A binder for this polymer-forming cytoskeletal protein from Gammaproteobacteria faces a mixed chemical problem: the site combines a strand's backbone hydrogen-bonding groups with greasy side chains and charges of both signs.

The target sequence is: MRRKVKPKAINIEKYGDRTTLIANGATVNGDLQFEGALQIEGRVIGNVTAAEGLVRIADNGYVEGEIRSPHIIINGKVTGDVHSSEHLELAAQAEVNGNVFYKLIEMVMGAQVNGSLEYSPEPQVASAPAARQEQERMEIAAEADPLL

The starting minibinder, 93 residues long, is: SNLPTRLDFEMEEFGGRLYVDVLITDKKTGKVVDNEFAFPYSDSEESRQEIIEGLINVLQMIIKGKGLNPMTDDEIRAAVQEGFKKFLEKQAQ

Structure prediction before any mutation:
Amino acid sequence: MRRKVKPKAINIEKYGDRTTLIANGATVNGDLQFEGALQIEGRVIGNVTAAEGLVRIADNGYVEGEIRSPHIIINGKVTGDVHSSEHLELAAQAEVNGNVFYKLIEMVMGAQVNGSLEYSPEPQVASAPAARQEQERMEIAAEADPLL
Amino acid sequence: SNLPTRLDFEMEEFGGRLYVDVLITDKKTGKVVDNEFAFPYSDSEESRQEIIEGLINVLQMIIKGKGLNPMTDDEIRAAVQEGFKKFLEKQAQ
């Protein structure tokens, strides 16, 4: 392997037998906290959080809520913010309606993000930097004083 | 270039992907924004054109979202094309 550290494709085998499946046709109303891999083929209405793990949203998968995981693969739809601390992959059919926070983002052409893309090589808490909404109104150099 | 926003690219192919580091500098405010992207990549003009269009899209989102001085799509395209020119020259050495 070259000395240079580059991320490879996300490897689900790393998580062993700690894989949870929410099958197509299932609906979860509530927050999920997990270790290992979570594959979502159904619907989740709630926040999805893993400290060390992978969330995969399949083609038919849908999440309405916040997702936080080191590794995230999106083939389906998310309404809410996405926080990936290591590697985010957006497949061609991916649609994210919300803000995306990433260390490395891999995009296949066709992927859609309807919100902001925020390069964030260090983990963040749930809220995005708060000034973004106000910043859109001050493209002229008004009295705003933000740190940038 | 004399544009108020400057893009500087570092590109490397590895493992069937193109890794693109982009430094965005707003010269009027002094703001500097780093970004790291990866794209599926084959060594072809078609693959490079797809990545150029993807980079225009995501960089416009970032520039607008950070309140940086705007760039047109054609200005971004020219910058990305220059980044690819340097990348290809390095490969041909």
């Amino acid at each position: 392997m070259r000395r240079k550290v580059k991320p490879k494709a996300i490897n689900i085998e790393k998580y062993g037998d700690r894989t949870t499946l929410i099958a197509n046709g299932a609906t979860v109303n509530g927050d999920l906290q997990f270790e290992g891999a979570l594959q979502i083929e159904g619907r989740v209405i709630g926040n999805v959080t893993a400290a060390e793990g992978l969330v995969r949203i399949a083609d038919n998968g849908y999440v309405e809520g916040e997702i936080r995981s080191p590794h995230i693969i999106i083939n389906g739809k998310v309404t809410g913010d996405v926080h990936s601390s290591e590697h985010l992959e957006l497949a061609a059919q991916a649609e994210v309606n919300g803000n995306v926070f990433y260390k490395l983002i891999e995009m296949v052409m066709g992927a859609q993000v309807n919100g902001s893309l925020e390069y964030s090589p260090e983990p963040q808490v749930a809220s995005a930097p708060a000034a973004r909404q106000e910043q859109e109104r001050m493209e002229i150099a008004a009295e705003a004083d933000p740190l940038l | 270039s004399n544009l108020p926003t400057r893009l500087d690219f570092e590109m490397e192919e590895f493992g069937g992907r193109l890794y693109v580091d982009v430094l965005i500098t707003d010269k009027k405010t002094g703001k500097v924004v780093d970004n790291e992207f990866a794209f599926p990549y084959s060594d072809s003009e078609e693959s490079r054109q797809e990545i150029i269009e993807g980079l225009i899209n995501v960089l416009q989102m970032i520039i607008k979202g950070k309140g940086l001085n705007p760039m047109t799509d054609d200005e971004i395209r020219a910058a990305v094309q220059e980044g690819f020119k340097k990348f290809l020259e390095k490969q041909a050495q």

All structures and binding changes here are computed predictions, not measurements. Initially, the binder's third strand pairs with the target backbone at Ile105 and Met107, flanked by contacts from its first two strands and first helix. Each mutant is made from, and compared with, the best design so far, called the incumbent.

Is P40I predicted to bind better than the incumbent, worse, or the same? Worse. Binder Pro40, on the third strand, rests against target Val108, and the mutant cannot be placed reliably. The compact proline ring may suit this spot better than a branched side chain.

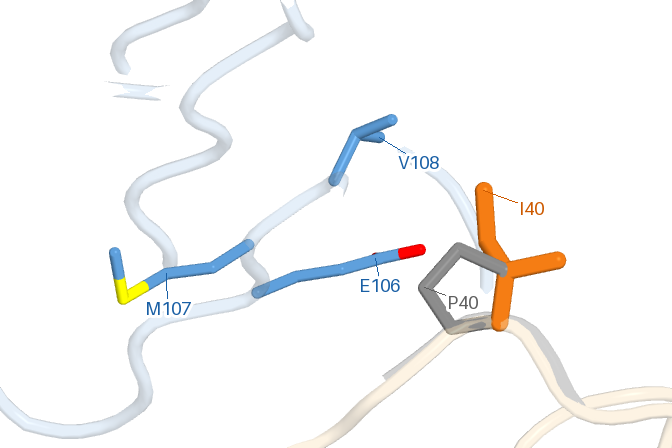
P40I laid onto the earlier pose, with the old side chain gray, the new one orange, and target Glu106, Met107 and Val108 blue. These views use one predicted model apiece and draw its polar contacts as dashes; a bond that most other predictions lack is treated as absent in the text.

True or false: R17Y should favor binding. False; it is predicted to disfavor it. Binder Arg17, on the second strand, forms a salt bridge with target Glu106. Tyrosine lacks the positive charge, which may explain why no convincing complex emerges.

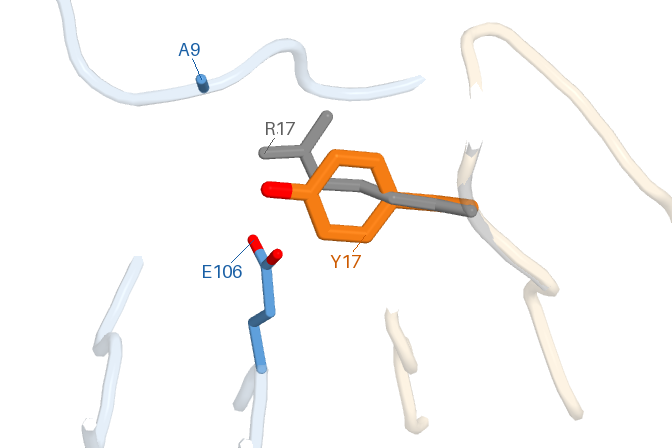
R17Y laid onto the earlier pose, beside target Ala9 and Glu106.

What is E12Q/A38L expected to do to binding? Likely diminish it. Binder Glu12, on the first strand, touches target Lys6, while Ala38 makes the backbone hydrogen bonds to target Ile105 and Met107. The mutant's placement is uncertain. Leucine might crowd the paired strands, but the lost charge could also be responsible.

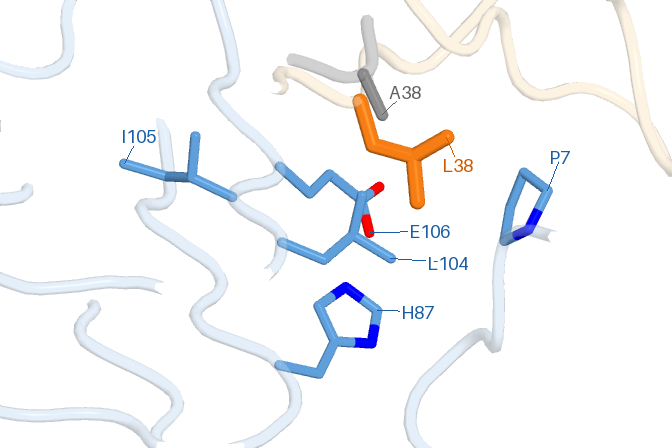
A38L among target Pro7, His87, Leu104, Ile105 and Glu106.

Does K31H/G54S make predicted binding better, worse, or the same? Worse. Binder Lys31, on the third strand, has no lasting target contact, and Gly54, on the helix, only grazes target Met109. The mutant finds no dependable fit, and such sparse contacts do not explain why.

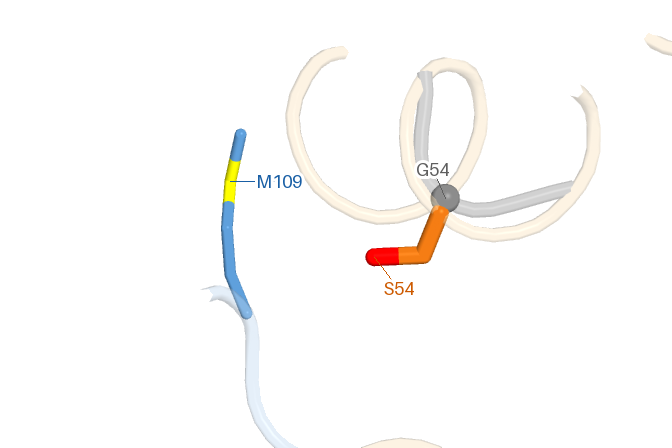
G54S beside target Met109.

True or false: N35D/E36Q is predicted to favor binding. True, by a wide margin, and it becomes the incumbent. On the third strand, Asp35 keeps the hydrogen bond to target Tyr102 and now nestles against Tyr102 and Tyr119. Gln36 retains its contacts with target Tyr119, reaches Leu104 and hydrogen-bonds to the Lys103 backbone, as its amide can donate where glutamate cannot. Binder Tyr19 loses its hydrogen bond to target Pro7. Either mutation could account for the gain.

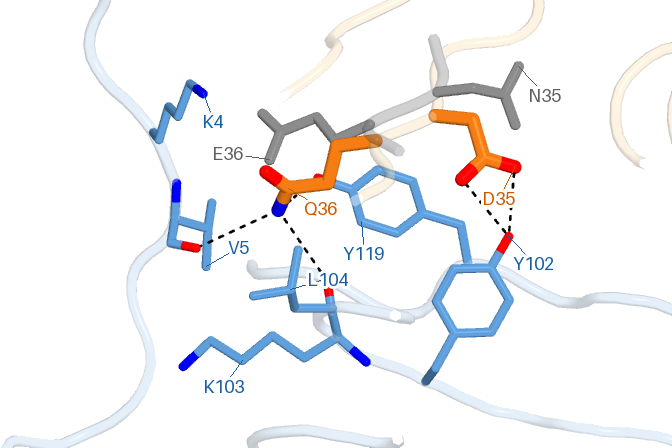
N35D/E36Q with target Tyr102, Lys103, Leu104 and Tyr119.

What is E10K/D21Q likely to do to modelled binding? Diminish it greatly. Binder Glu10, on the first strand, brushes target Arg2, and Asp21, on the second, lies against target Lys4. The mutant has no reliable bound arrangement. Removing two acids and adding a lysine plausibly suits this basic stretch poorly.

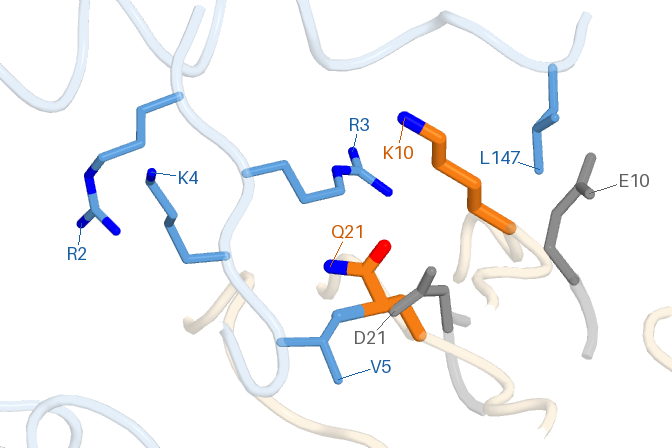
E10K/D21Q near target Arg2, Arg3 and Lys4.

Is D34S/Q36Y computed to bind better, worse, or the same? Better, so both mutations are carried forward. Binder position 34 skims target Tyr119 before and after. Tyr36 gives up glutamine's hydrogen bonds but lies against target Lys4 as well as Leu104 and Tyr119, and binder Phe14 gains contact with target Lys6. The broad ring may repay the lost bonds, although its effect is not separated from serine's.

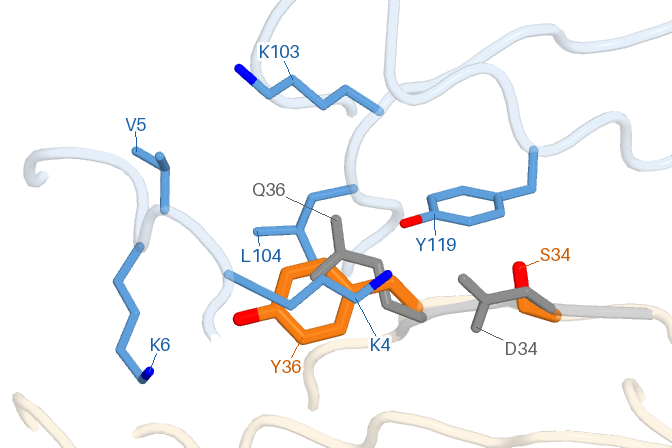
D34S/Q36Y, with the old binder laid onto the new pose, near target Lys4, Leu104 and Tyr119.

True or false: M61L should favor binding. False; predicted binding weakens. On the binder's helix, both side chains meet target Val113 and Leu117, so the contacts leave the loss unexplained. Flexible methionine may simply fit more closely.

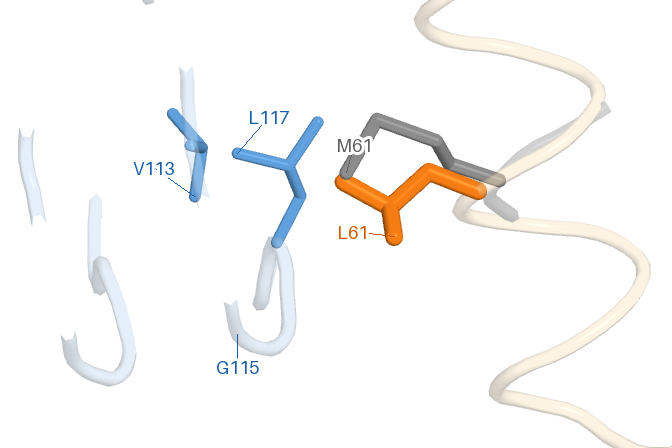
M61L facing target Val113, Gly115 and Leu117.

What is the expected effect of L23E/Y36L on binding? Likely a decline. Binder position 23, on the second strand, hardly reaches target Arg2 either way. Leu36 keeps target Leu104 and Tyr119 and makes a backbone hydrogen bond with Ile105, but loses Lys4. Although binder Ser34 settles against target Tyr119, binder Tyr19 leaves target Lys6 and binder Asp21 loses a salt bridge to target Lys4. Those losses may outweigh the gains, whichever mutation causes them.

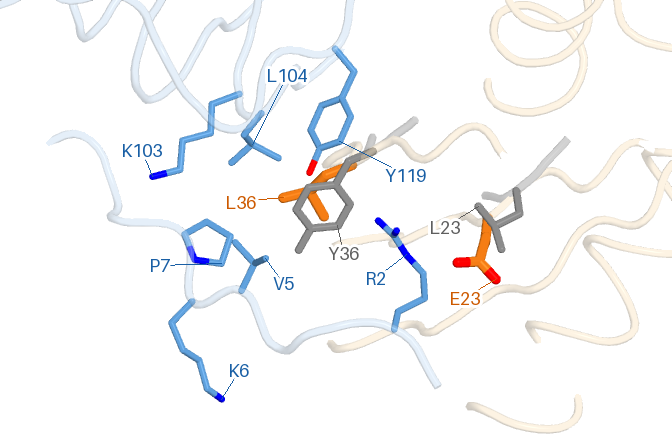
L23E/Y36L with target Arg2, Lys6, Leu104 and Tyr119.

Is V58A better, worse, or the same in predicted binding? Better, and it becomes the incumbent. Binder Val58, on the helix, presses on target Met107 and Leu117, whereas alanine scarcely reaches them. No new contact explains the gain; perhaps the smaller side chain lets the surrounding surfaces sit more comfortably.

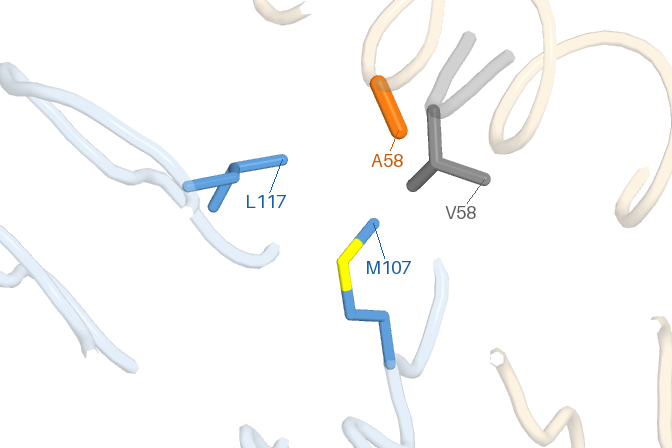
V58A opposite target Met107 and Leu117.

True or false: E12Q alone should favor binding. False; it is predicted to disfavor it strongly. Binder Glu12 now has a salt bridge with target Lys6, which glutamine replaces with a hydrogen bond. The incumbent's backbone hydrogen bond between binder Tyr36 and target Ile105 also disappears. Since the two side chains are similar in shape, charge is probably what matters.

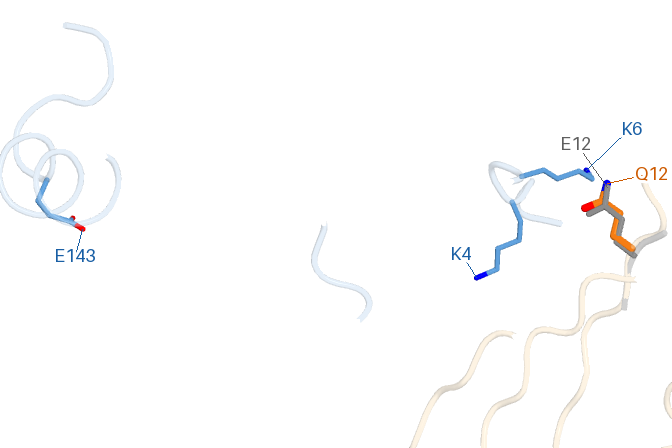
E12Q near target Lys4, Lys6 and Glu143.

What is Y36M likely to do to computed binding? Diminish it sharply. Methionine still meets target Leu104 and Tyr119, but the backbone bond to Ile105 goes and the binder shifts. Binder Glu12 and Tyr19 lose target Lys6, salt bridge included, while binder Pro40 and Glu53 pick up target Glu106 and Met109, respectively. This single mutation suggests that the aromatic ring helps seat the whole sheet.

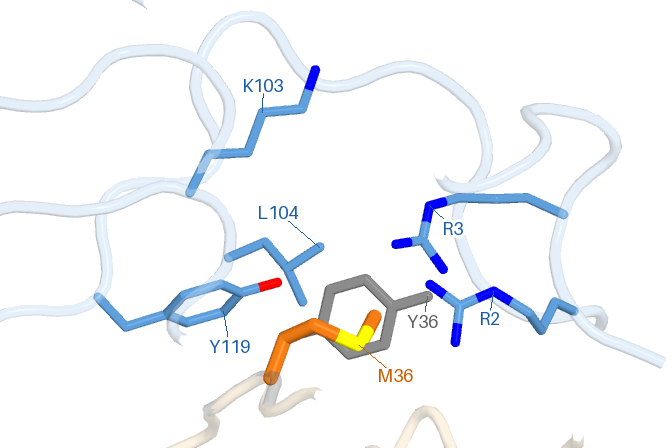
Y36M, with the old binder laid onto the new pose, near target Lys103, Leu104 and Tyr119.

Is D35Q/E50R predicted to bind better, worse, or the same? Far worse. Binder Asp35 hydrogen-bonds to target Tyr102 and touches Tyr119, while Glu50, on the helix, leans on target Met109. No trustworthy complex is obtained. Longer, neutral glutamine may fit the tyrosines poorly, but the charge reversal could equally be at fault.

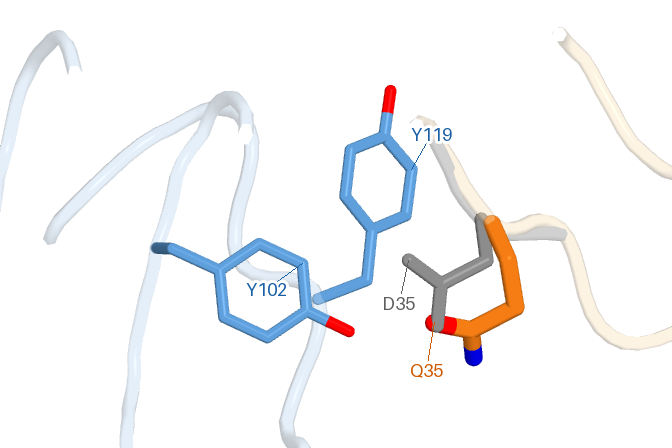
D35Q laid onto the earlier pose, beside target Tyr102 and Tyr119.

True or false: G54L is expected to favor binding. True, and it joins the incumbent. Binder Gly54 makes no consistent contact, whereas leucine reaches from the helix to target Val108 and Met109. Binder Pro40 also gains target Glu106. Leucine probably covers this greasy loop in a way that neither glycine nor the small, polar serine tried earlier can.

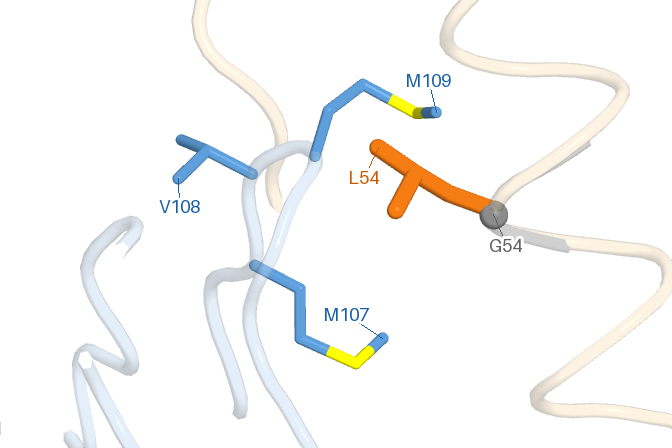
G54L with target Met107, Val108 and Met109.

What is R17K predicted to do to binding? Likely next to nothing, so the incumbent keeps arginine. Lysine preserves the salt bridge to target Glu106, though binder Pro40 slips away from that residue. Taken with R17Y, this suggests that positive charge matters more here than which side chain carries it.

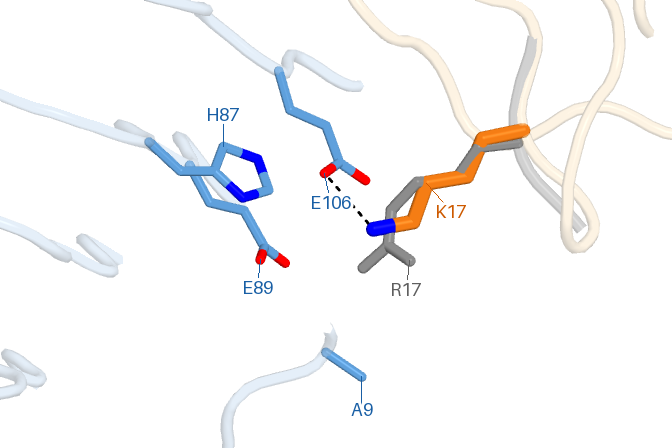
R17K among target Ala9, His87, Glu89 and Glu106.

Does Y19D make modelled binding better, worse, or the same? Much worse. Binder Tyr19, on the second strand, spans target Lys6 and Leu104, while aspartate holds on to nothing. The binder moves, separating its Glu12 side chain from close packing with target Lys6 and breaking its Arg17 salt bridge to target Glu106. A short acid apparently cannot replace the ring's surface, even near a lysine.

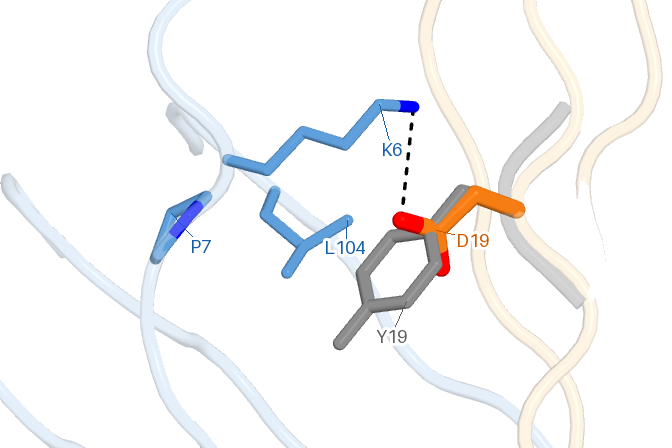
Y19D near target Lys6, Pro7 and Leu104.

The best design overall carries D34S/N35D/E36Y/G54L/V58A. It has a confidently modelled interface and is predicted to bind far better than the start.

Its sequence is: SNLPTRLDFEMEEFGGRLYVDVLITDKKTGKVVSDYFAFPYSDSEESRQEIIELLINALQMIIKGKGLNPMTDDEIRAAVQEGFKKFLEKQAQ

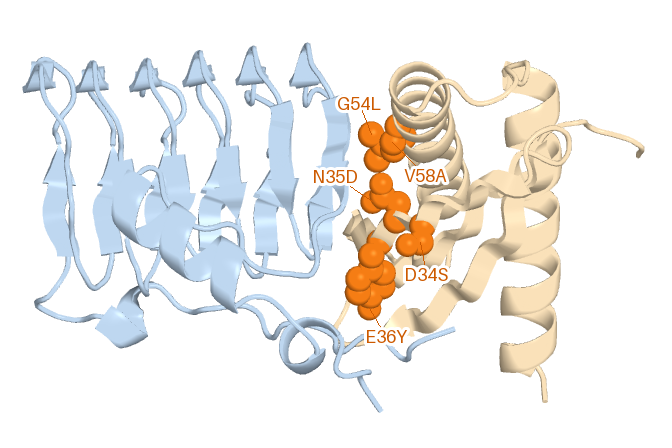
The final complex, with the target pale blue, the binder pale orange, and side chains that differ from the start as orange spheres.

The predictions favor a binder that pairs a strand with target Ile105 and Met107 through its positions 36 and 38. Around that pairing, they favor binder Tyr36 against target Leu104 and Tyr119, binder Tyr19 across target Lys6 and Leu104, and binder Pro40 at target Val108. Binder Asp35 by target Tyr102, and a small residue at 38, also look suitable, though both are tested only in double mutants.

Charges are best matched, with an acid at binder 12 for target Lys6, probably another at 21 for target Lys4, and arginine or lysine at 17 for target Glu106. On the helix, the preferred size depends on location: leucine at 54 for target Val108 and Met109, alanine at 58, and methionine at 61 for target Val113 and Leu117. The predictions argue against neutralizing the sheet's salt bridges, trading either tyrosine for a smaller side chain, or assuming that more hydrophobic bulk always helps.